# Substitutions in a minibinder against a DUF4258 domain-containing protein

The target was a bacterial DUF4258 domain-containing protein.

Target sequence: MPEVREKIVWSLHAIKKLRIEGLRKKEVETSLKECIIIEDYSMEGRPFPGCLVLGFINSTPVHSVIAIDKDFDRIFVITVYKPSLERWEYDWKTRKKQN

Starting binder sequence: NSEPSPEERQADRYLDRLEDAVNRGDREEARRIARQIRRAARSGSRQAYFLEIAAPVYEREFEERQ

Predicted structure:
């Protein structure tokens, strides 16, 4: 995987979420290198694929919403959070059913 | 280092409100905010597109099941 070629661009909101969630920017960036796409939010006719991805900082799950710009080798981080077991199954990829 | 644009500030405010409503379980407010996001996204800016990507991540918590 070409690791050092992609630039990660952080939105204002995502930077703020780092502080709120107690996450370190570099650790989240590292988690994105081996993340798993768990939901696809790409829109037809739009330039950047969008997705929700799962990564880990050590054993801590982190969800990131990203957009991918392959033309300029950039990843945009739109938001980031630690998923909770109130909303997600133990695999951190499967949404719990809401009744 | 550079100051946030008005579009960035608007996106931040919408996402804060949406995330807060979802965290409280306020289904009606979350849906209302998502509609506001879609209206704001008509501007066609990059930040508006990013809002359109993020909003359904939170809306899916309230998808109906029949």
């Amino acid at each position: 995987m070409p690791e050092v070629r992609e630039k990660i661009v952080w939105s204002l909101h995502a930077i703020k979420k780092l502080r709120i969630e107690g996450l370190r920017k570099k650790e989240v960036e590292t988690s994105l290198k081996e993340c798993i796409i768990i939901e696809d939010y790409s829109m037809e006719g739009r330039p950047f694929p969008g997705c929700l991805v799962l990564g880990f900082i050590n054993s801590t799950p982190v969800h990131s919403v990203i957009a991918i710009d392959k033309d300029f080798d950039r990843i945009f981080v739109i938001t980031v959070y630690k998923p909770s077991l109130e909303r997600w199954e133990y695999d951190w990829k499967t949404r719990k059913k809401q009744n | 280092n550079s100051e946030p644009s008005p579009e960035e500030r608007q996106a931040d405010r919408y996402l804060d409100r949406l995330e807060d409503a979802v965290n409280r379980g306020d289904r009606e407010e979350a849906r209302r905010i998502a509609r506001q996001i879609r209206r704001a996204a008509r501007s066609g800016s990059r930040q508006a597109y990013f809002l359109e990507i993020a909003a359904p991540v939170y809306e899916r918590e309230f998808e109906e099941r029949q």

All structures and binding effects described here were computed, and would need confirming by experiment.

## Trial 1: D16E and E61K

The starting binder was the first template, the design on which substitutions were made. Its Asp16, in helix 1, hydrogen-bonded to target His13 and formed a salt bridge with Lys16. Its Glu61, in helix 3, paired with target Arg87 and Arg95.

Together, D16E and E61K were expected to reduce affinity, so neither was kept. Glu16 retained the salt bridge but lost the hydrogen bond. Lys61 gained a backbone hydrogen bond to target Gln98, but traded both salt bridges for a like charge beside Arg87. Either substitution could have been costly.

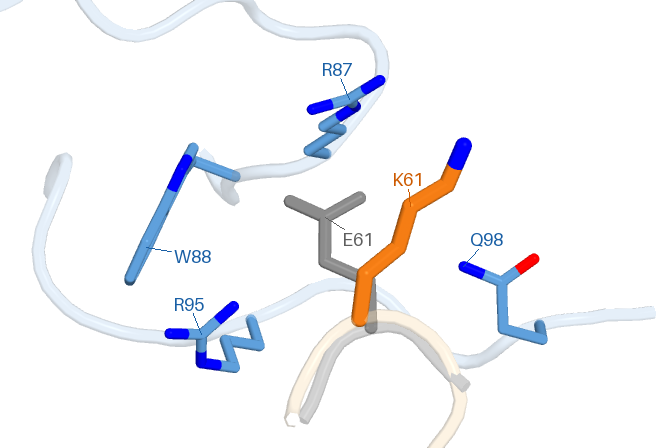
E61K with target Arg87, Trp88, Arg95 and Gln98, showing the old side chain in gray, the new in orange and target residues in blue. Each close-up shows one of several predicted models, with close polar atoms joined by dashes; the discussion ignores those that don't recur across predictions.

## Trial 2: E61A

E61A alone removed the binder carboxylate that paired with target Arg87 and Arg95.

The substitution was expected to reduce affinity greatly and was dropped. Alanine scarcely reached either arginine, suggesting that their salt bridges mattered in this template.

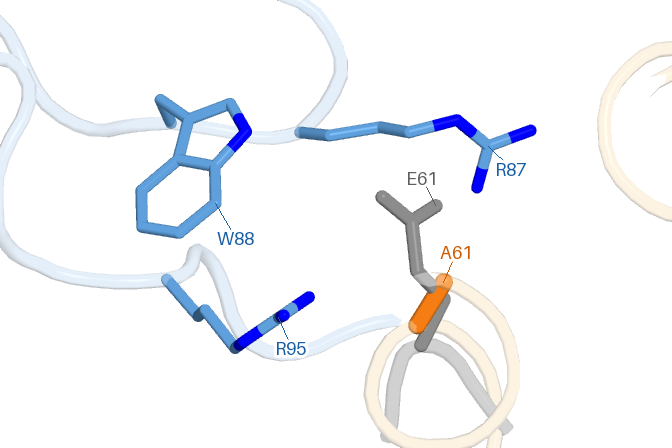
E61A with target Arg87, Trp88 and Arg95.

## Trial 3: D12S and A54G

Binder Asp12, in helix 1, lay against target Leu12, hydrogen-bonded to His13 and paired with Lys16. Binder Ala54, in helix 3, only grazed target Val65 and Ile78.

This pair was expected to enhance affinity, and the design became the template. Ser12 stayed against target Leu12 and His13 and hydrogen-bonded to Lys16, while Gly54 remained marginal. Nearby, binder Ile53 gained contact with target Tyr41, and binder Val57 with target Tyr81. Smaller side chains may have let the helices settle better, although neither substitution was tested alone.

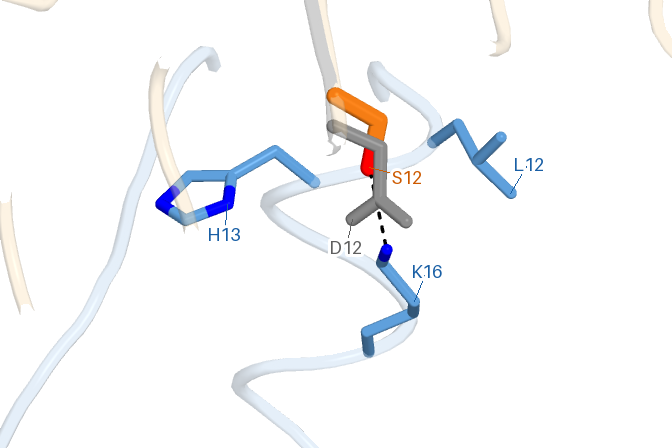
D12S with target Leu12, His13 and Lys16.

## Trial 4: R60K

In helix 3, binder Arg60 formed a salt bridge with target Glu39, hydrogen-bonded to the Asp40 backbone and rested on Tyr41 and Arg95.

Expected affinity hardly changed with R60K, and the template kept arginine. Lysine touched target Glu39, Tyr41 and Arg95 without either polar bond, so those bonds probably added little.

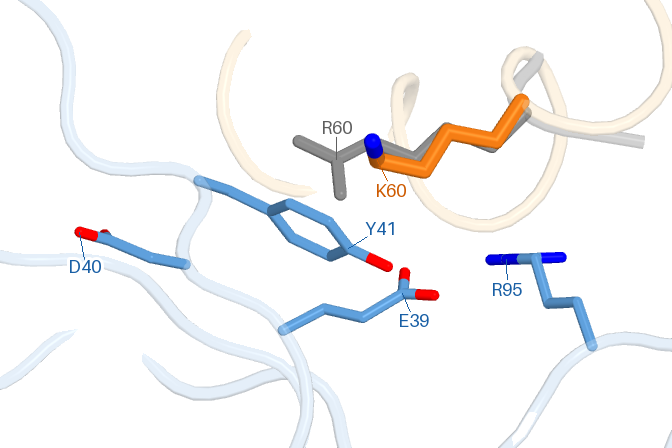
R60K with target Glu39, Asp40, Tyr41 and Arg95.

## Trial 5: N23E, F50Y and E52R

Binder Asn23, in helix 1, brushed target Arg87. In helix 3, Phe50 lay on target Phe76 and Ile78, while Glu52 touched target Met43 and paired with target Arg46.

The combination was expected to leave affinity about the same and was not adopted. Glu23 gained a backbone hydrogen bond to target Arg87, Tyr50 added contact with target Ser11, and Arg52 sat near the like charge of target Arg46. Opposing effects may have cancelled.

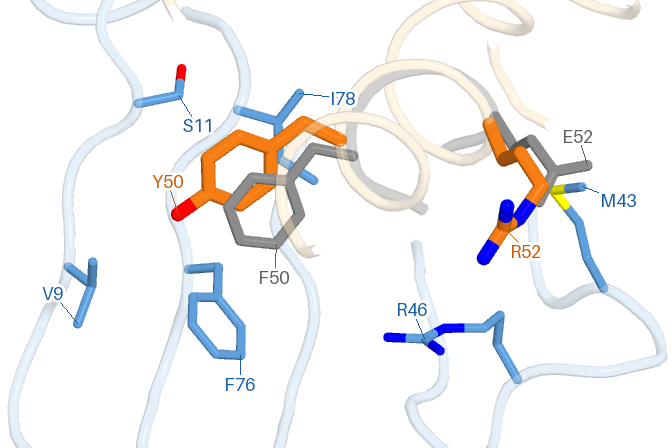
F50Y and E52R with target Ser11, Met43, Arg46, Phe76 and Ile78.

## Trial 6: Y58L

Binder Tyr58, in helix 3, rested on target Thr79 and hydrogen-bonded to both Thr79 and His13.

Leucine was expected to reduce affinity sharply, so tyrosine stayed. Leu58 made neither hydrogen bond and hardly reached the threonine. This polar spot apparently needed the reach of the ring and its hydroxyl, which can both donate and accept hydrogen bonds.

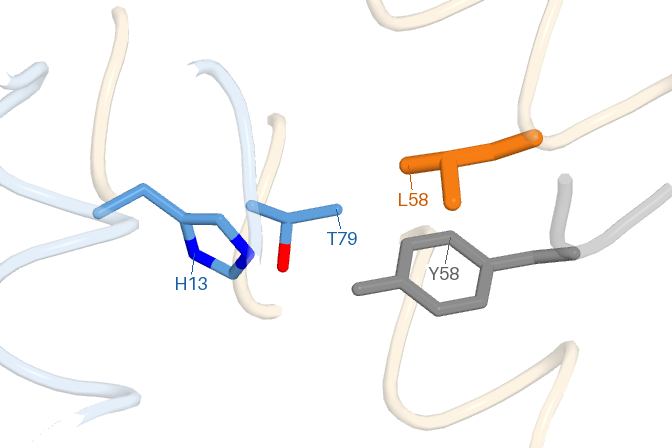
Y58L with target His13 and Thr79.

## Trial 7: E52R

E52R was now made alone, replacing the binder glutamate that touched target Met43 and paired with target Arg46.

The charge reversal was expected to enhance affinity and entered the template. Arg52 hydrogen-bonded to the backbone of target Arg46. Binder Tyr49 gained contacts with target Pro47 and Ala67, and binder Phe50 with target Ser11. A long hydrogen-bond donor reaching the loop's backbone may have seated helix 3 better than the salt bridge had. In trial 5, the accompanying substitutions had presumably masked this benefit.

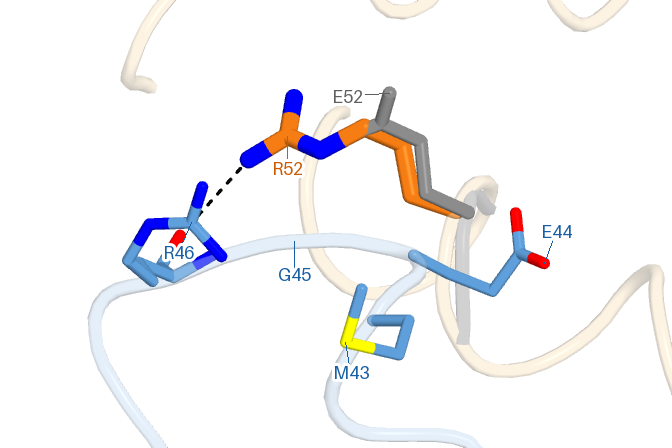
E52R with target Met43, Glu44, Gly45 and Arg46.

## Trial 8: S12D, R46I and R52E

Binder Ser12 hydrogen-bonded to target Lys16 and the His13 backbone, and binder Arg52 to the backbone of target Arg46. The binder's own Arg46, in helix 3, lay on target Phe76 near Arg74.

These substitutions were expected to reduce affinity greatly and were discarded. Asp12 and Glu52 recovered their original salt bridges, while Ile46 contacted target Phe48 instead of Phe76. Undoing earlier gains probably contributed, but the share due to R46I could not be separated.

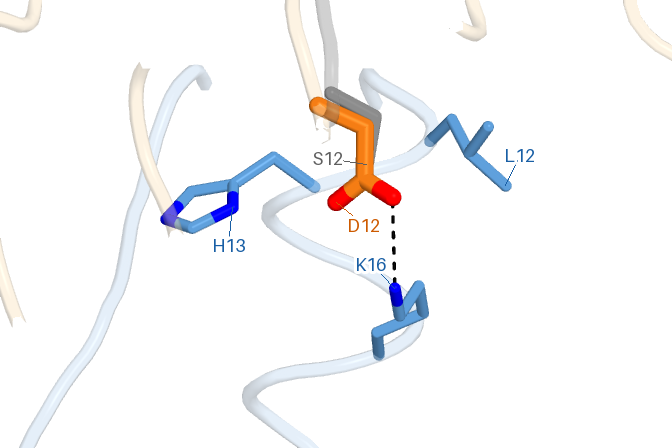
S12D with target Leu12, His13 and Lys16.

## Trial 9: N23Q, Y49M and E61Q

Binder Tyr49, in helix 3, touched target Ala67 and the loop from Gly45 to Phe48, hydrogen-bonding to the Phe48 backbone. Binder Asn23 grazed target Arg87. Binder Glu61 held its arginine salt bridges and a backbone hydrogen bond to target Gln98.

The three together were expected to enhance affinity, and all were carried forward. Met49 lay against target Phe48, Ala67 and Phe76, a nonpolar patch plausibly suited to its flexible side chain. Gln23 remained peripheral. Gln61 lost the salt bridges but, unlike alanine, still rested on target Arg87. A negative charge there was thus dispensable in this combination, although no single substitution could be credited.

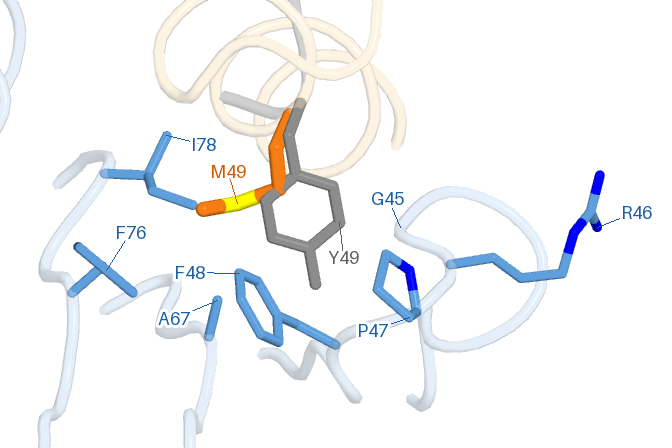
Y49M with the target loop from Gly45 to Phe48, plus Ala67, Phe76 and Ile78.

## Trial 10: E64S

Near the end of helix 3, binder Glu64 leaned on target Arg95.

E64S left expected affinity essentially unchanged and was not kept. Serine lost that contact and only brushed target Lys97, suggesting that this edge contributed little.

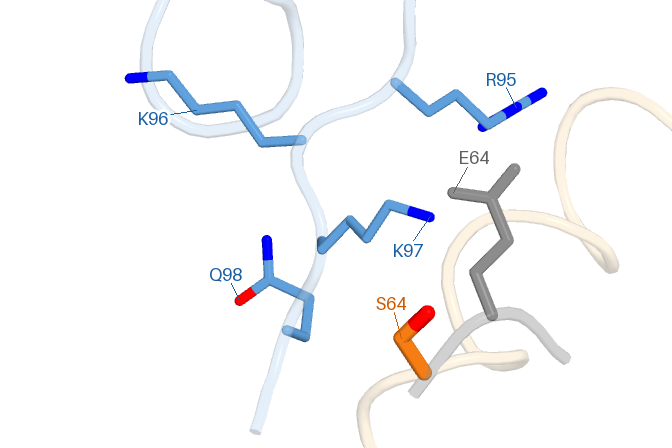
E64S with target Arg95, Lys96, Lys97 and Gln98.

## Trial 11: L15Y

Binder Leu15, in helix 1, sat against target His13.

Tyrosine here was expected to reduce affinity substantially, and the template stood. Tyr15 touched the histidine and also reached target Ile78, but binder Ser12 lost its contacts with target Leu12 and His13. The bulkier ring probably displaced that part of helix 1.

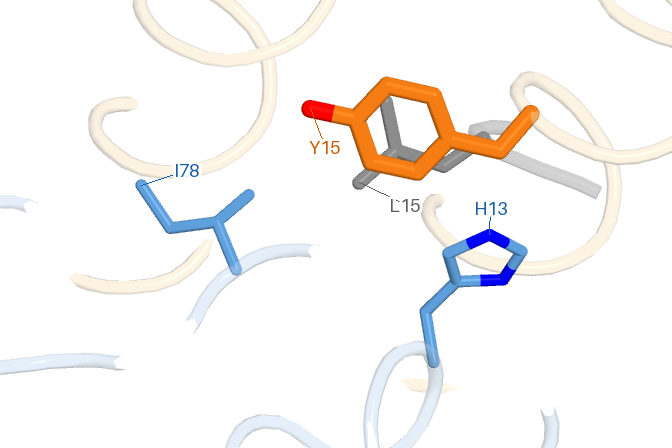
L15Y with target His13 and Ile78.

## Trial 12: P4G, F50L and V57A

Pro4, in the binder's opening loop, touched target Leu12, and binder Phe50 touched target Ser11, Phe76 and Ile78. Binder Val57, in helix 3, nestled among target Tyr41, Leu52, Val65 and Tyr81, with a backbone hydrogen bond to Arg95.

The set was expected to reduce affinity and was rejected. Gly4 made little contact, Leu50 lost target Ser11, and Ala57 retained only target Tyr41 and Val65. Poorer filling of nonpolar surfaces was a likely cause, though the individual costs were unknown.

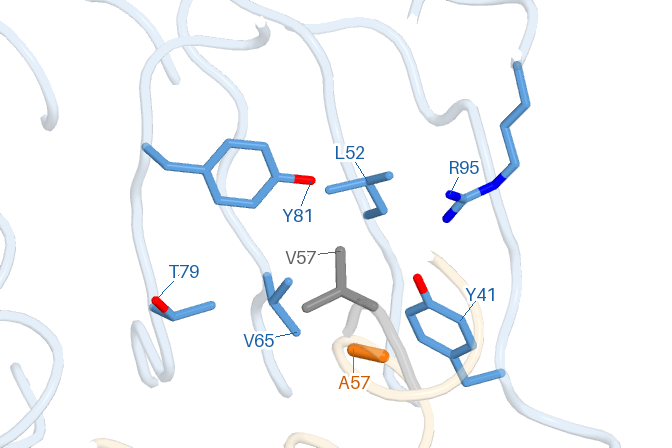
V57A with target Tyr41, Leu52, Val65, Tyr81 and Arg95.

## Trial 13: G54A and P56D

In the binder's helix 3, Gly54 skimmed target Val65 and Ile78, while Pro56 rested on target Tyr41 and Glu44.

G54A with P56D was expected to reduce affinity, leaving the template as it was. Asp56 kept contact with target Tyr41 and gained a salt bridge to target Arg46, while Ala54 remained marginal. Helix 1 both gained and lost contacts around target His13. These changes did not clearly explain the outcome.

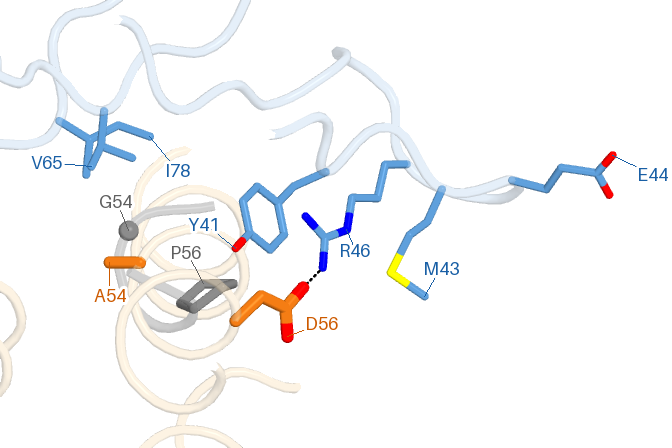
P56D and G54A with target Tyr41, Glu44, Arg46, Val65 and Ile78.

## Trial 14: L15E, R46Q and R65K

Binder Leu15 contacted target His13, and binder Arg46 lay on target Phe76 near Arg74. Binder Arg65, at the end of helix 3, grazed target Lys97 and Gln98.

A large reduction in affinity was expected, and none was retained. Glu15 and Gln46 still touched the same rings, while Lys65 had no stable partner. Binder Ser12 lost its bond to the target His13 backbone. Replacing a packed leucine with a charged group may have been costly, but this was not isolated.

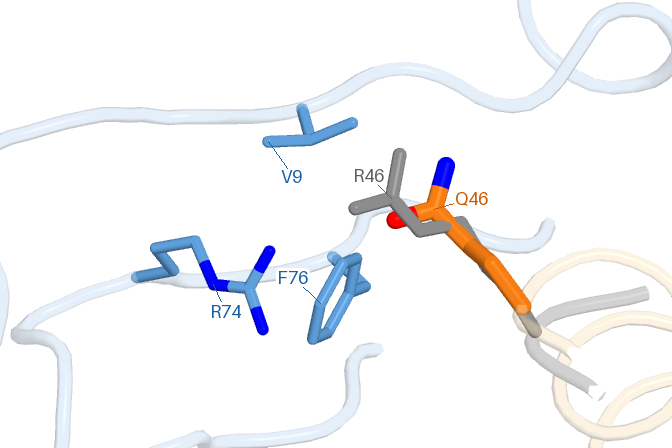
R46Q with target Val9, Arg74 and Phe76.

## Trial 15: F50L and R52Y

Binder Phe50 covered target Ser11, Phe76 and Ile78, and binder Arg52 hydrogen-bonded to the backbone of target Arg46.

The pair was expected to reduce affinity greatly and was set aside. Leu50 now touched target Phe48 and Phe76, and Tyr52 met target Met43 without the backbone bond. Binder Met49 also lost target Ala67 and Phe76, suggesting that packing across this patch had been disturbed.

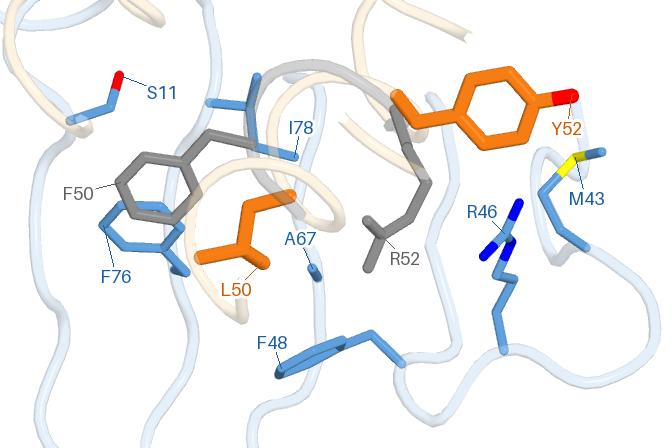
F50L and R52Y with target Ser11, Met43, Arg46, Phe48, Ala67, Phe76 and Ile78.

## Trial 16: Q36E and R65M

Binder Gln36, in helix 2, had no lasting target contact, and binder Arg65 only brushed target Lys97 and Gln98.

Affinity was expected to stay about level, so the template was retained. Neither new residue engaged the target steadily, consistent with both lying outside the main interface.

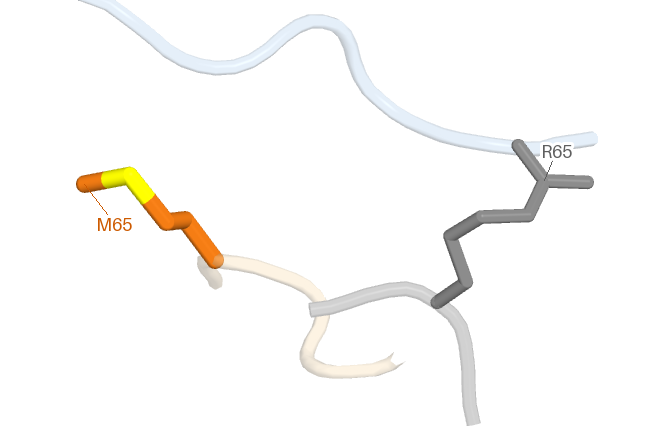
R65M, with the old binder laid onto the new pose and no target residue close enough to draw.

## The final design and what the predictions favored

The best design came from trial 9 and carried D12S, N23Q, Y49M, E52R, A54G and E61Q. Together these were expected to enhance affinity greatly over the start, and the interface was predicted with confidence.

Final binder sequence: NSEPSPEERQASRYLDRLEDAVQRGDREEARRIARQIRRAARSGSRQAMFLRIGAPVYERQFEERQ

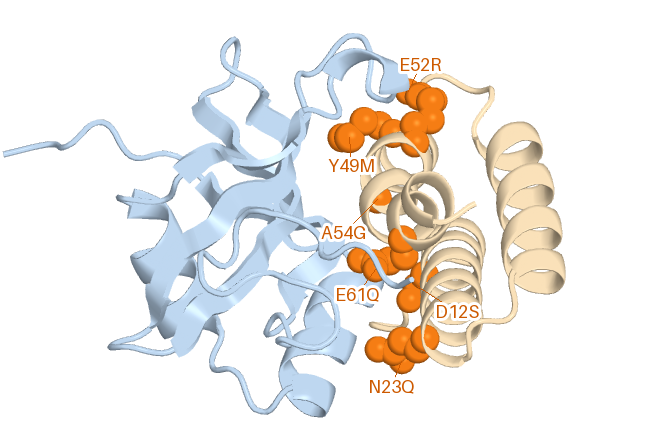
The final complex, with the target in pale blue, the binder in pale orange and side chains that differ from the start as orange spheres.

The predictions favored a largely nonpolar face on binder helix 3. Flexible Met49 and aromatic Phe50 covered the patch around target Phe76, binder Ile53 met target Ile78, and branched Val57 filled the site beside target Tyr41 and Val65. Single substitutions supported two hydrogen-bonding side chains on the binder: Tyr58 for target His13 and Thr79, and Arg52 for the backbone of target Arg46.

On helix 1, the favored designs placed small, polar Ser12, nonpolar Leu15 and acidic Asp16 around target His13 and Lys16. Binder position 61 appeared to suit glutamate or glutamine, long enough to reach target Arg87 without repelling it. Positions 36, 60, 64 and 65 tolerated the substitutions tried.

The predictions argued most directly against tyrosine at binder position 15, leucine at 58 and alanine at 61. Shrinking Phe50 or Val57, or replacing binder Arg46, was disfavored only in combinations. Overall, they favored preserving close packing and well-placed hydrogen bonds over simply adding salt bridges.